Our starting design is an 89-residue minibinder that lays its second helix across a largely helical face of the target, a bacterial HPt domain-containing protein.

The target sequence is: MTIGKNGLFIPGPLVLSKLRDHFRQTYMLNETQIETMLASSSQSLEHALSSAGEILKEPEDNERLVAFFHGLKGLLLNMGETEWATYIKAIENKLAAGGRIDYATVIGIIEGGLGEILSYNGGDGAKSGFSQNVSPEKSR

The binder starts as: MKEEEFEELEKKLEELIEEIDKYKDDPDNYYVKDKIIIMLLQVMQAFKNGYKLKEKDKIKEKVDIFEEYLKKSSLESKEAEEIIKKVKE

A model of the two together, with the target as the first chain:
């Protein structure tokens, strides 16, 4: 619904309950397996987005930039986020055409739309349902 | 599990093997790791639901390719290792 600064349509935010439905319906996962995939997807997205700063230091290295966005698109497709994958594809197409991209804005838009899955491991019940990690973090 | 669902699973596994081959020089590809976990969970479900024994051997060969990729990766996944063990039982 929203048009971004680069003229691209910005998809609606990821909704965690719909992501659970995607894993349940598309891959026939049970509830424990769904939580496994939510935790893994969250970790993968965090790792991908945390690497953005290093990759964006070399904005002339188109091969690394294309590989970065291609990997991010793949993660989104795994999660059934076809509209976000289309957004990333449009970024890839602008790169291939030699276009200038405001990467800080693009990454911020993506992080904003993926907030629910990115925060999944940040003190959520994902650790209690999966890792059995004895983290001392107190409930707030 | 319907025969049509088994055929779809086999097709998806083959597609993932093609992606693994494409990224064999980049073993830290995190979306490939997540895709492998998804497929391993689906294989485990298929085996539980009475997948034919002869077809299991073909699937296990594909699982070996996933395991090889994960062993090269610095992105460790105990979940994948556990699922692989169950699939190979």

Every structure here is predicted, and every verdict on binding is computed from those models, not measured.

At one end of that helix, binder Tyr30 and Tyr31 rest against target Leu75. In the middle, binder Asp34 hydrogen-bonds to target Ser40 and Ser44. Further along, binder Ile37, Ile38 and Leu41 gather around target Met37.

We begin with tyrosine in place of Ile37, threonine in place of Ile38, methionine in place of Gln45 and tryptophan in place of Glu79. This binder ranks far worse than the start and has no reliable pose. Both isoleucines lay against target Met37, so enlarging one and making the other polar may spoil a hydrophobic fit, although no substitution is tested alone.

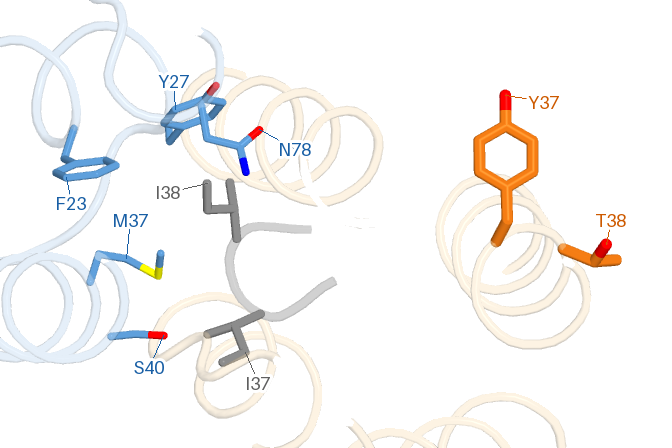
Threonine at 38 and tyrosine at 37 are laid onto the earlier pose near target Tyr27 and Met37, with old side chains gray, new ones orange and target residues blue. These views use one predicted model apiece and draw its polar contacts as dashes; some don't hold up in repeat predictions, and the text doesn't count them.

Next come glutamate in place of Lys33, tyrosine in place of Leu41, lysine in place of Gln42 and glycine in place of Gln45. The result ranks far worse, and its placement is uncertain. Glycine cannot make the side-chain hydrogen bonds that Gln45 offered target Met28 and Gln33, and it may also loosen the helix.

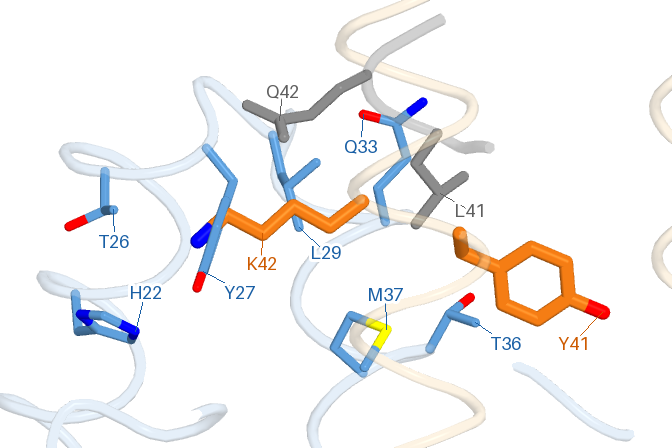
Tyrosine at 41 and lysine at 42 are laid onto the earlier pose near target Tyr27, Leu29 and Met37.

With glutamine in place of Tyr23, histidine in place of Tyr30, phenylalanine in place of Leu41 and alanine in place of Glu79, the design ranks worse. Tyr30 had covered target Ala48 and Leu75. A smaller, more polar ring might cover them poorly, but we have no dependable pose to check.

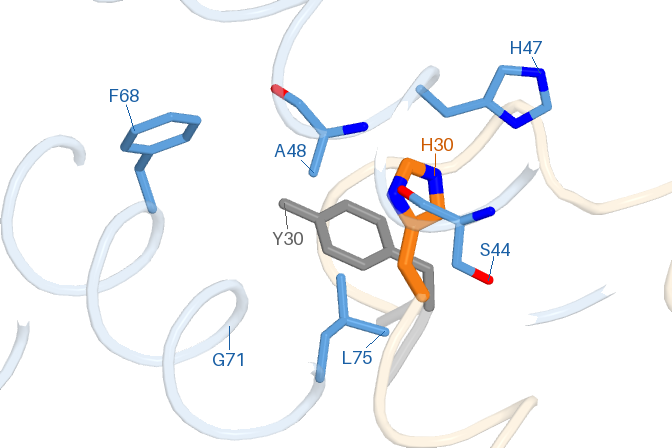
Histidine at 30 is shown with target His47, Ala48 and Leu75.

Aspartate in place of Tyr30, on its own, also ranks worse. The model cannot settle on a pose, perhaps because a short, charged side chain is a poor replacement for a ring against target Ala48 and Leu75.

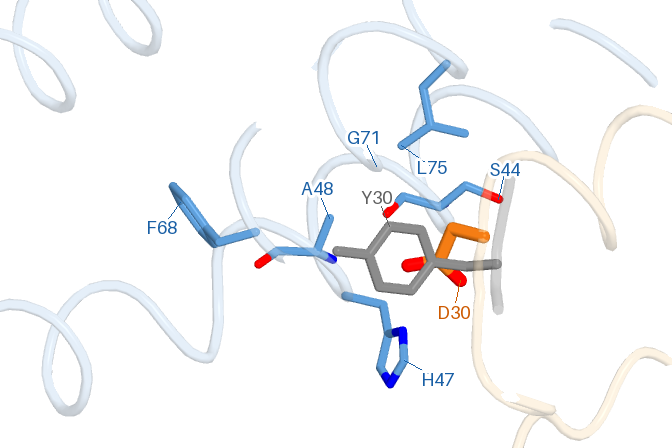
Aspartate at 30 appears with target Ser44, Ala48 and Leu75.

Now take alanine in place of Leu41. That single substitution ranks far worse and leaves the docking unresolved. Leucine reached target Leu29, Gln33 and Met37, and a methyl group probably falls short, suggesting that this spot needs hydrophobic bulk.

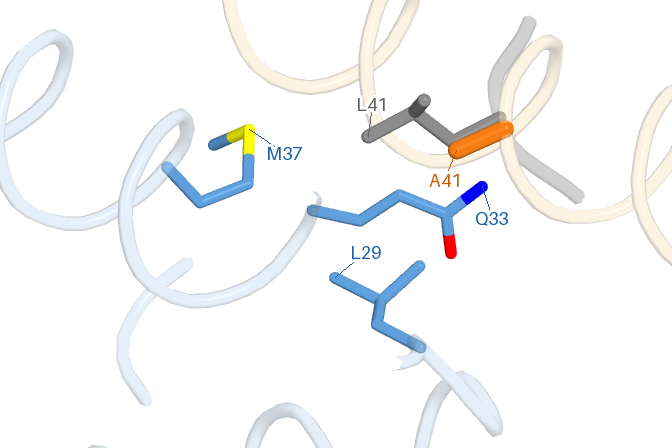
Alanine at 41 is shown with target Leu29, Gln33 and Met37.

The following round puts tryptophan in place of Glu5, asparagine in place of Tyr23, histidine in place of Asp34 and asparagine in place of Lys35. It ranks far worse, without a trustworthy pose. One suspect is the loss of Asp34, whose compact carboxylate suits the hydroxyls of target Ser40 and Ser44.

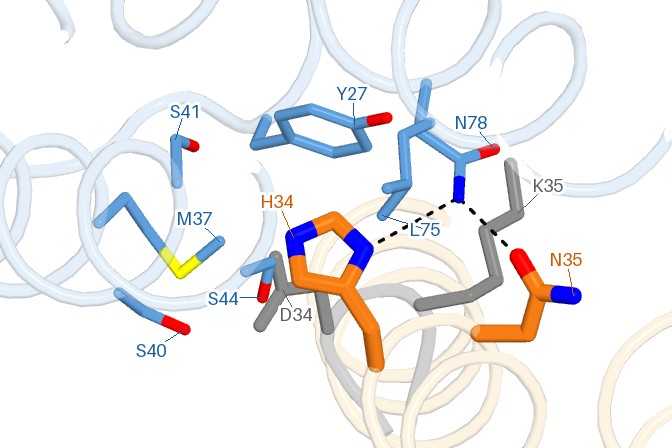
Histidine at 34 and asparagine at 35 appear with target Ser40, Ser44 and Asn78.

Leucine in place of Lys33 ranks worse. The lysine only grazed target Ser40, Gln43 and Ser44, yet without it the placement becomes doubtful. Those polar neighbours presumably favor a side chain that can donate hydrogen bonds.

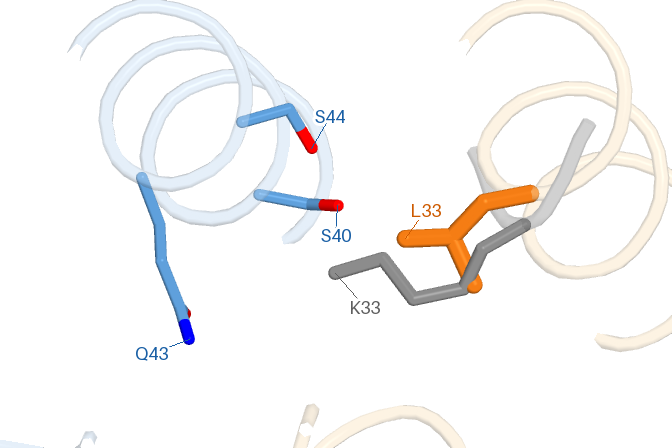
Leucine at 33 is shown with target Ser40, Gln43 and Ser44.

Then we have valine in place of each of Tyr23, Tyr31 and Ile38, plus glutamate in place of Lys35. Together they rank far worse, and no clear pose emerges. Tyr31 had lain over target Gly71, Gly74 and Leu75. Glycines leave a flat stretch of helix that a ring may cover more readily than valine.

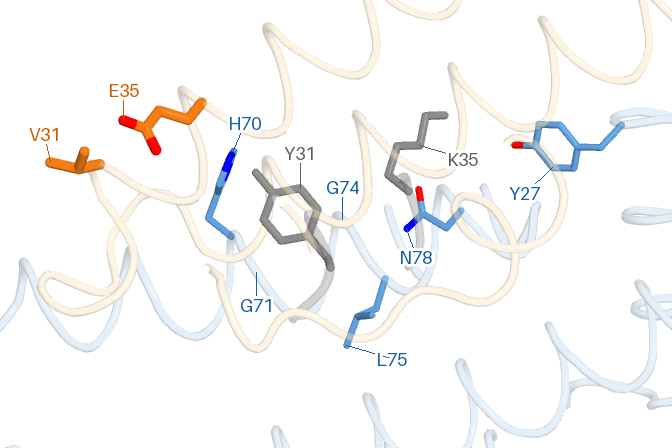
Valine at 31 and glutamate at 35 are laid onto the earlier pose near target Gly71, Gly74 and Asn78.

Still working from the start, we get arginine in place of Lys12, histidine in place of Tyr31, methionine in place of Gln42 and arginine in place of Gln45. This design ranks far better and becomes the running best, with all four carried forward.

Arg12 hydrogen-bonds to the backbone of target Thr26, where lysine had no lasting contact. His31 keeps the tyrosine's contacts with target Gly71, Gly74 and Leu75, and its backbone hydrogen bond to target Asn78. Met42 meets target Tyr27 as glutamine did, but offers the ring a more hydrophobic partner. Arg45 gives up glutamine's hydrogen bonds and just brushes target Met28, while the unchanged Lys33 gains a bond to target Ser44. Recruiting the first helix plausibly helps, but we cannot divide the credit.

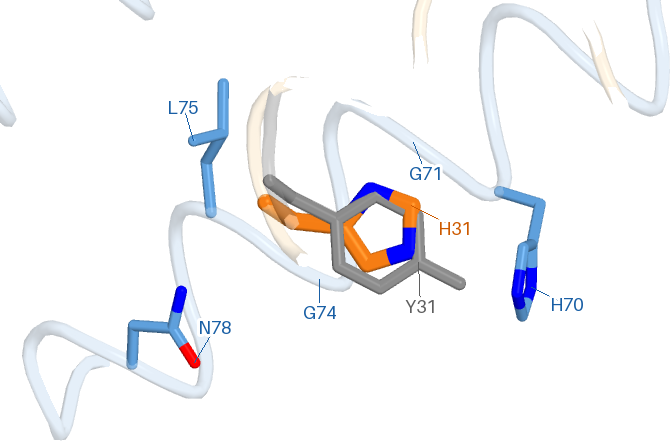
Histidine at 31 appears with target Gly71, Gly74, Leu75 and Asn78.

On that background, leucine in place of Lys35 ranks far worse. Leucine sits against target Asn78, which lysine was only skimming, but the binder shifts. It picks up contacts with target His47 and Phe68, while binder Tyr30 and Lys33 let go of target Ser44. Closer local contact seems to come at the expense of the overall fit.

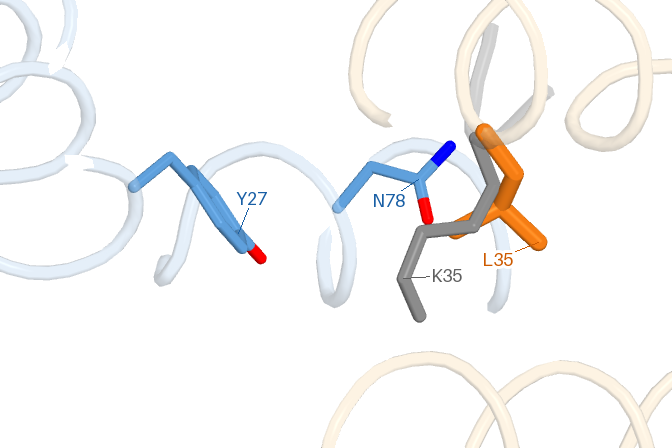
Leucine at 35 is shown with target Tyr27 and Asn78.

Valine in place of Ile20 ranks worse. Neither residue consistently touches the target, though binder Tyr23 loses its contact with target His70. Any effect is probably indirect, through the binder's own packing.

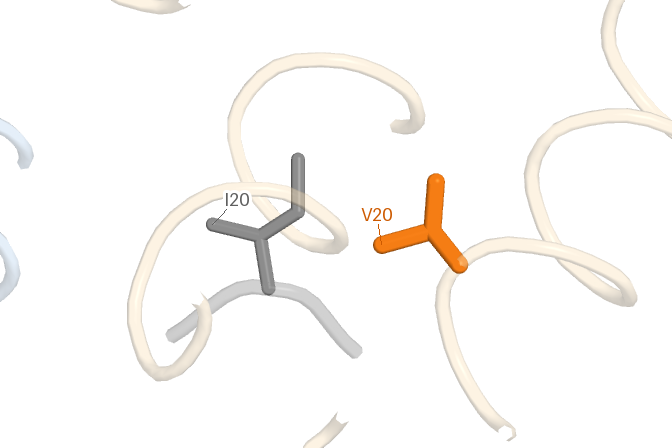
Valine at 20 is shown with the old binder laid onto the new pose and no target residue nearby.

Leucine in place of Phe6 ranks better and joins the running best. Neither side chain has a steady target contact. However, binder Glu8 and Leu9 now meet target Met28, and Lys35 hydrogen-bonds to target Asn78, while binder Tyr23 and Met39 lose packing against target His70 and Tyr27. The smaller residue may let the first helix settle closer to the target.

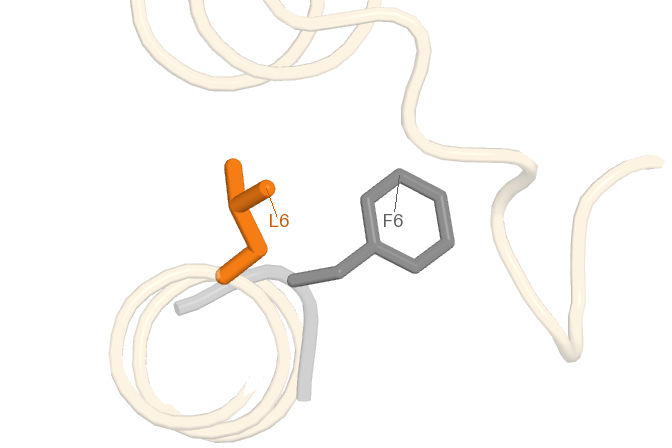
Leucine at 6 is shown with the old binder laid onto the new pose and no target residue nearby.

With aspartate in place of Lys33, the design ranks far worse and cannot be placed reliably. By now the lysine bonds to both target Ser40 and Ser44. Aspartate is much shorter and puts a second negative charge beside binder Asp34, and either difference could upset that network.

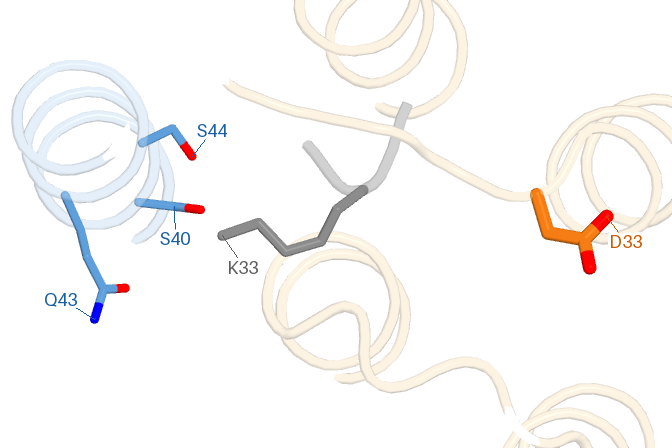
Aspartate at 33 is laid onto the earlier pose near target Ser40, Gln43 and Ser44.

Another round combines threonine in place of Glu5, valine in place of Tyr23, alanine in place of Lys33 and tyrosine in place of Met44. It ranks far worse. Thr5 gains packing against target Met28, but Ala33 makes neither serine bond, and binder Leu41 leaves target Thr36. That fits a need for lysine at 33, without isolating it.

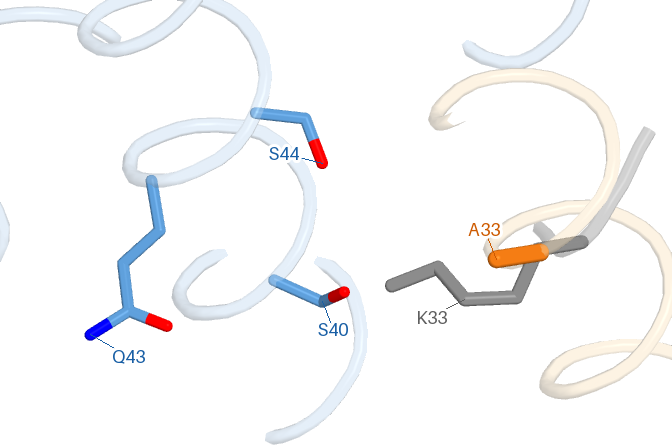
Alanine at 33 appears with target Ser40, Gln43 and Ser44.

Aspartate in place of Tyr30 returns, now on the running best, and again ranks worse. It keeps the hydrogen bond to target His47 and the contact with Ser44, and touches target Leu75. But the ring's packing against His47 is gone, as is binder Leu41's against target Thr36. The hydrogen bond alone apparently cannot do the tyrosine's job.

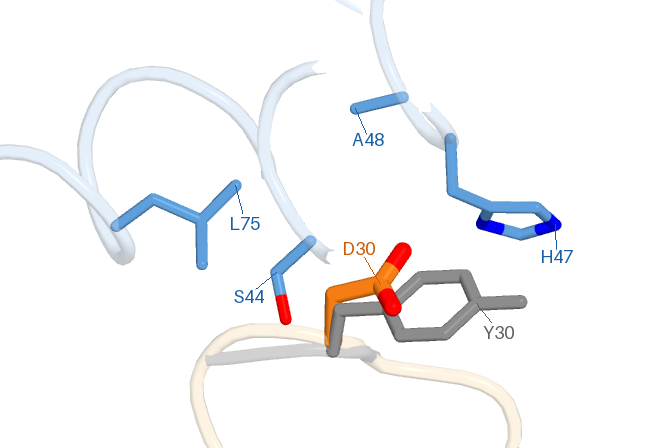
Aspartate at 30 is shown with target Ser44, His47 and Leu75.

Now consider lysine in place of Glu5, tryptophan in place of Tyr30, alanine in place of Lys35 and leucine in place of Arg45. The combination ranks far worse. Lys5 and Leu45 lean on target Met28, and Trp30 adds target Leu75. Yet Lys35's hydrogen bond to target Asn78 disappears, along with the one Arg45 makes to the target's Met28 backbone in the running best. Extra packing may not repay those losses.

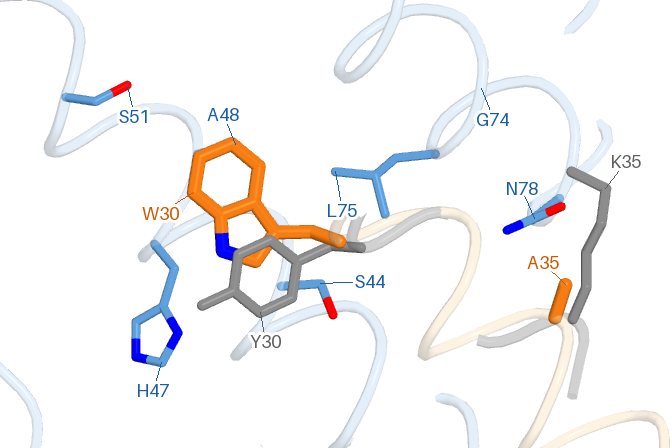
Tryptophan at 30 and alanine at 35 appear with target His47, Leu75 and Asn78.

Methionine in place of Val32 ranks worse. Neither makes steady contact with the target, but other contacts change. Binder Asp28 gains a salt bridge to target Arg64, while Glu8 and Leu9 leave target Met28 and Lys35 loses its bond to target Asn78. The longer side chain may disturb how the binder's helices sit together.

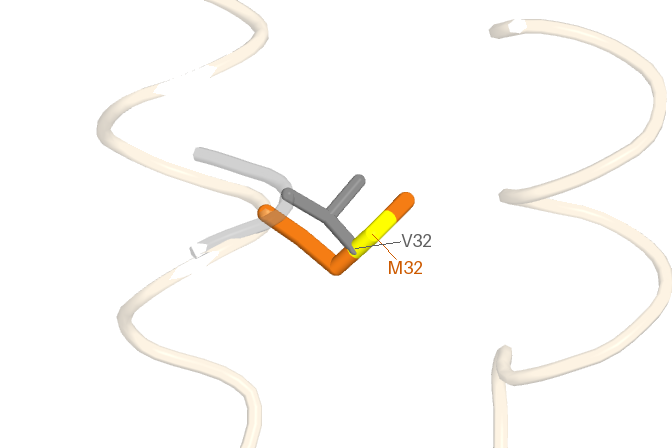
Methionine at 32 is shown with no target residue close enough to draw.

Serine in place of Asp26, glutamate in place of His31, and histidine in place of both Lys33 and Arg45 give a design that ranks far worse. The binder adopts a different pose. His45 finds target Thr26 and Tyr27, but the other three positions lose their hold on target His70, the glycine patch and the serines, probably too much for one new attachment to offset.

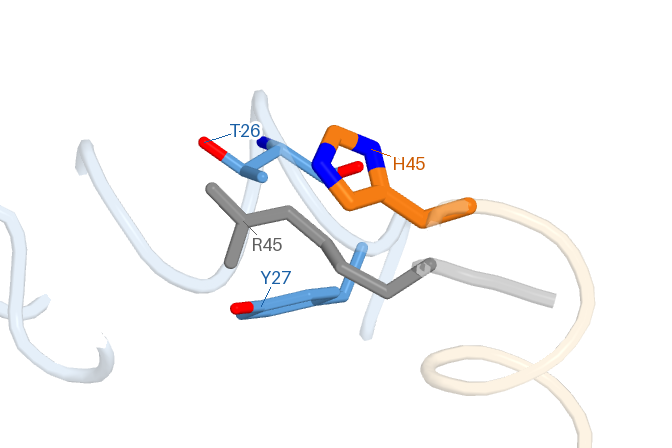
Histidine at 45 appears with target Thr26 and Tyr27, with the old binder laid onto the new pose.

With lysine in place of Arg12, phenylalanine in place of Lys33, glutamine in place of Arg45 and serine in place of Glu89, the binder ranks far worse. The pose shifts, both arginine bonds to the target backbone give way to glancing contacts, and Phe33 does not engage the serines. Any of these could contribute.

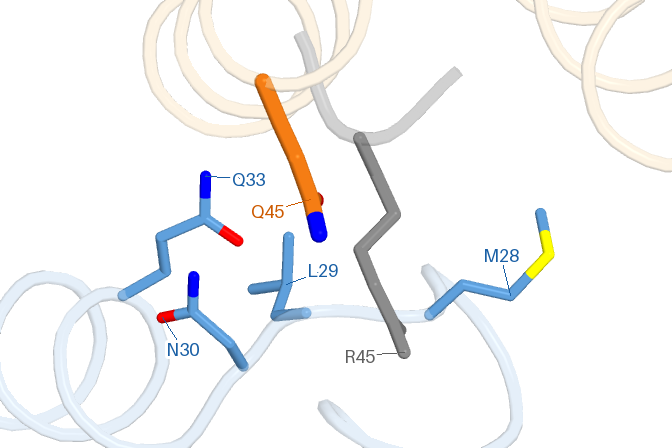
Glutamine at 45 is shown with target Met28, Asn30 and Gln33.

The best design overall therefore carries Leu6, Arg12, His31, Met42 and Arg45. It ranks far better than the start, and its interface is predicted with confidence.

Its sequence is: MKEEELEELEKRLEELIEEIDKYKDDPDNYHVKDKIIIMLLMVMRAFKNGYKLKEKDKIKEKVDIFEEYLKKSSLESKEAEEIIKKVKE

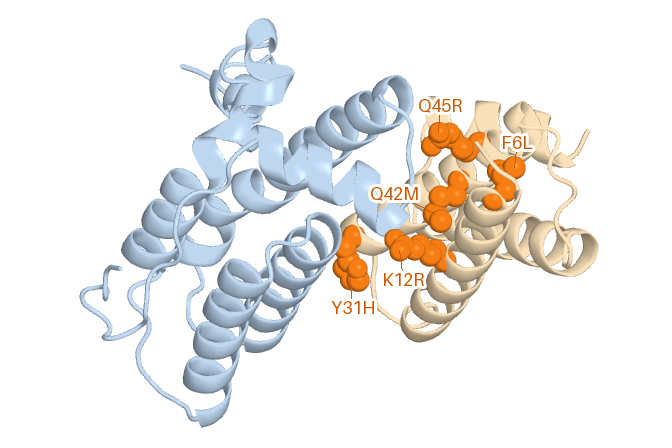
The whole final complex shows the target in pale blue, the binder in pale orange and the substituted side chains as orange spheres.

So what does this target want? The predictions favor a helix with aliphatic side chains at 37, 38 and 41 around target Met37, with the clearest evidence for leucine at 41. They favor lysine at 33 beside aspartate at 34, both bonding to target Ser40 and Ser44, and lysine at 35 for target Asn78. Rings suit the end of that helix, with tyrosine at 30 against target His47 and histidine at 31 over the target's glycines. Methionine at 42 meets target Tyr27, and arginines at 12 and 45 reach the nearby target backbone, though these three and His31 are supported only as a group.

The predictions argue against replacing Lys33, shrinking Leu41, putting aspartate at 30 or trading hydrogen bonds for extra grease. They also call for care away from the interface, where they prefer leucine at 6, isoleucine at 20 and valine at 32, probably because these help hold the contacting helices in position.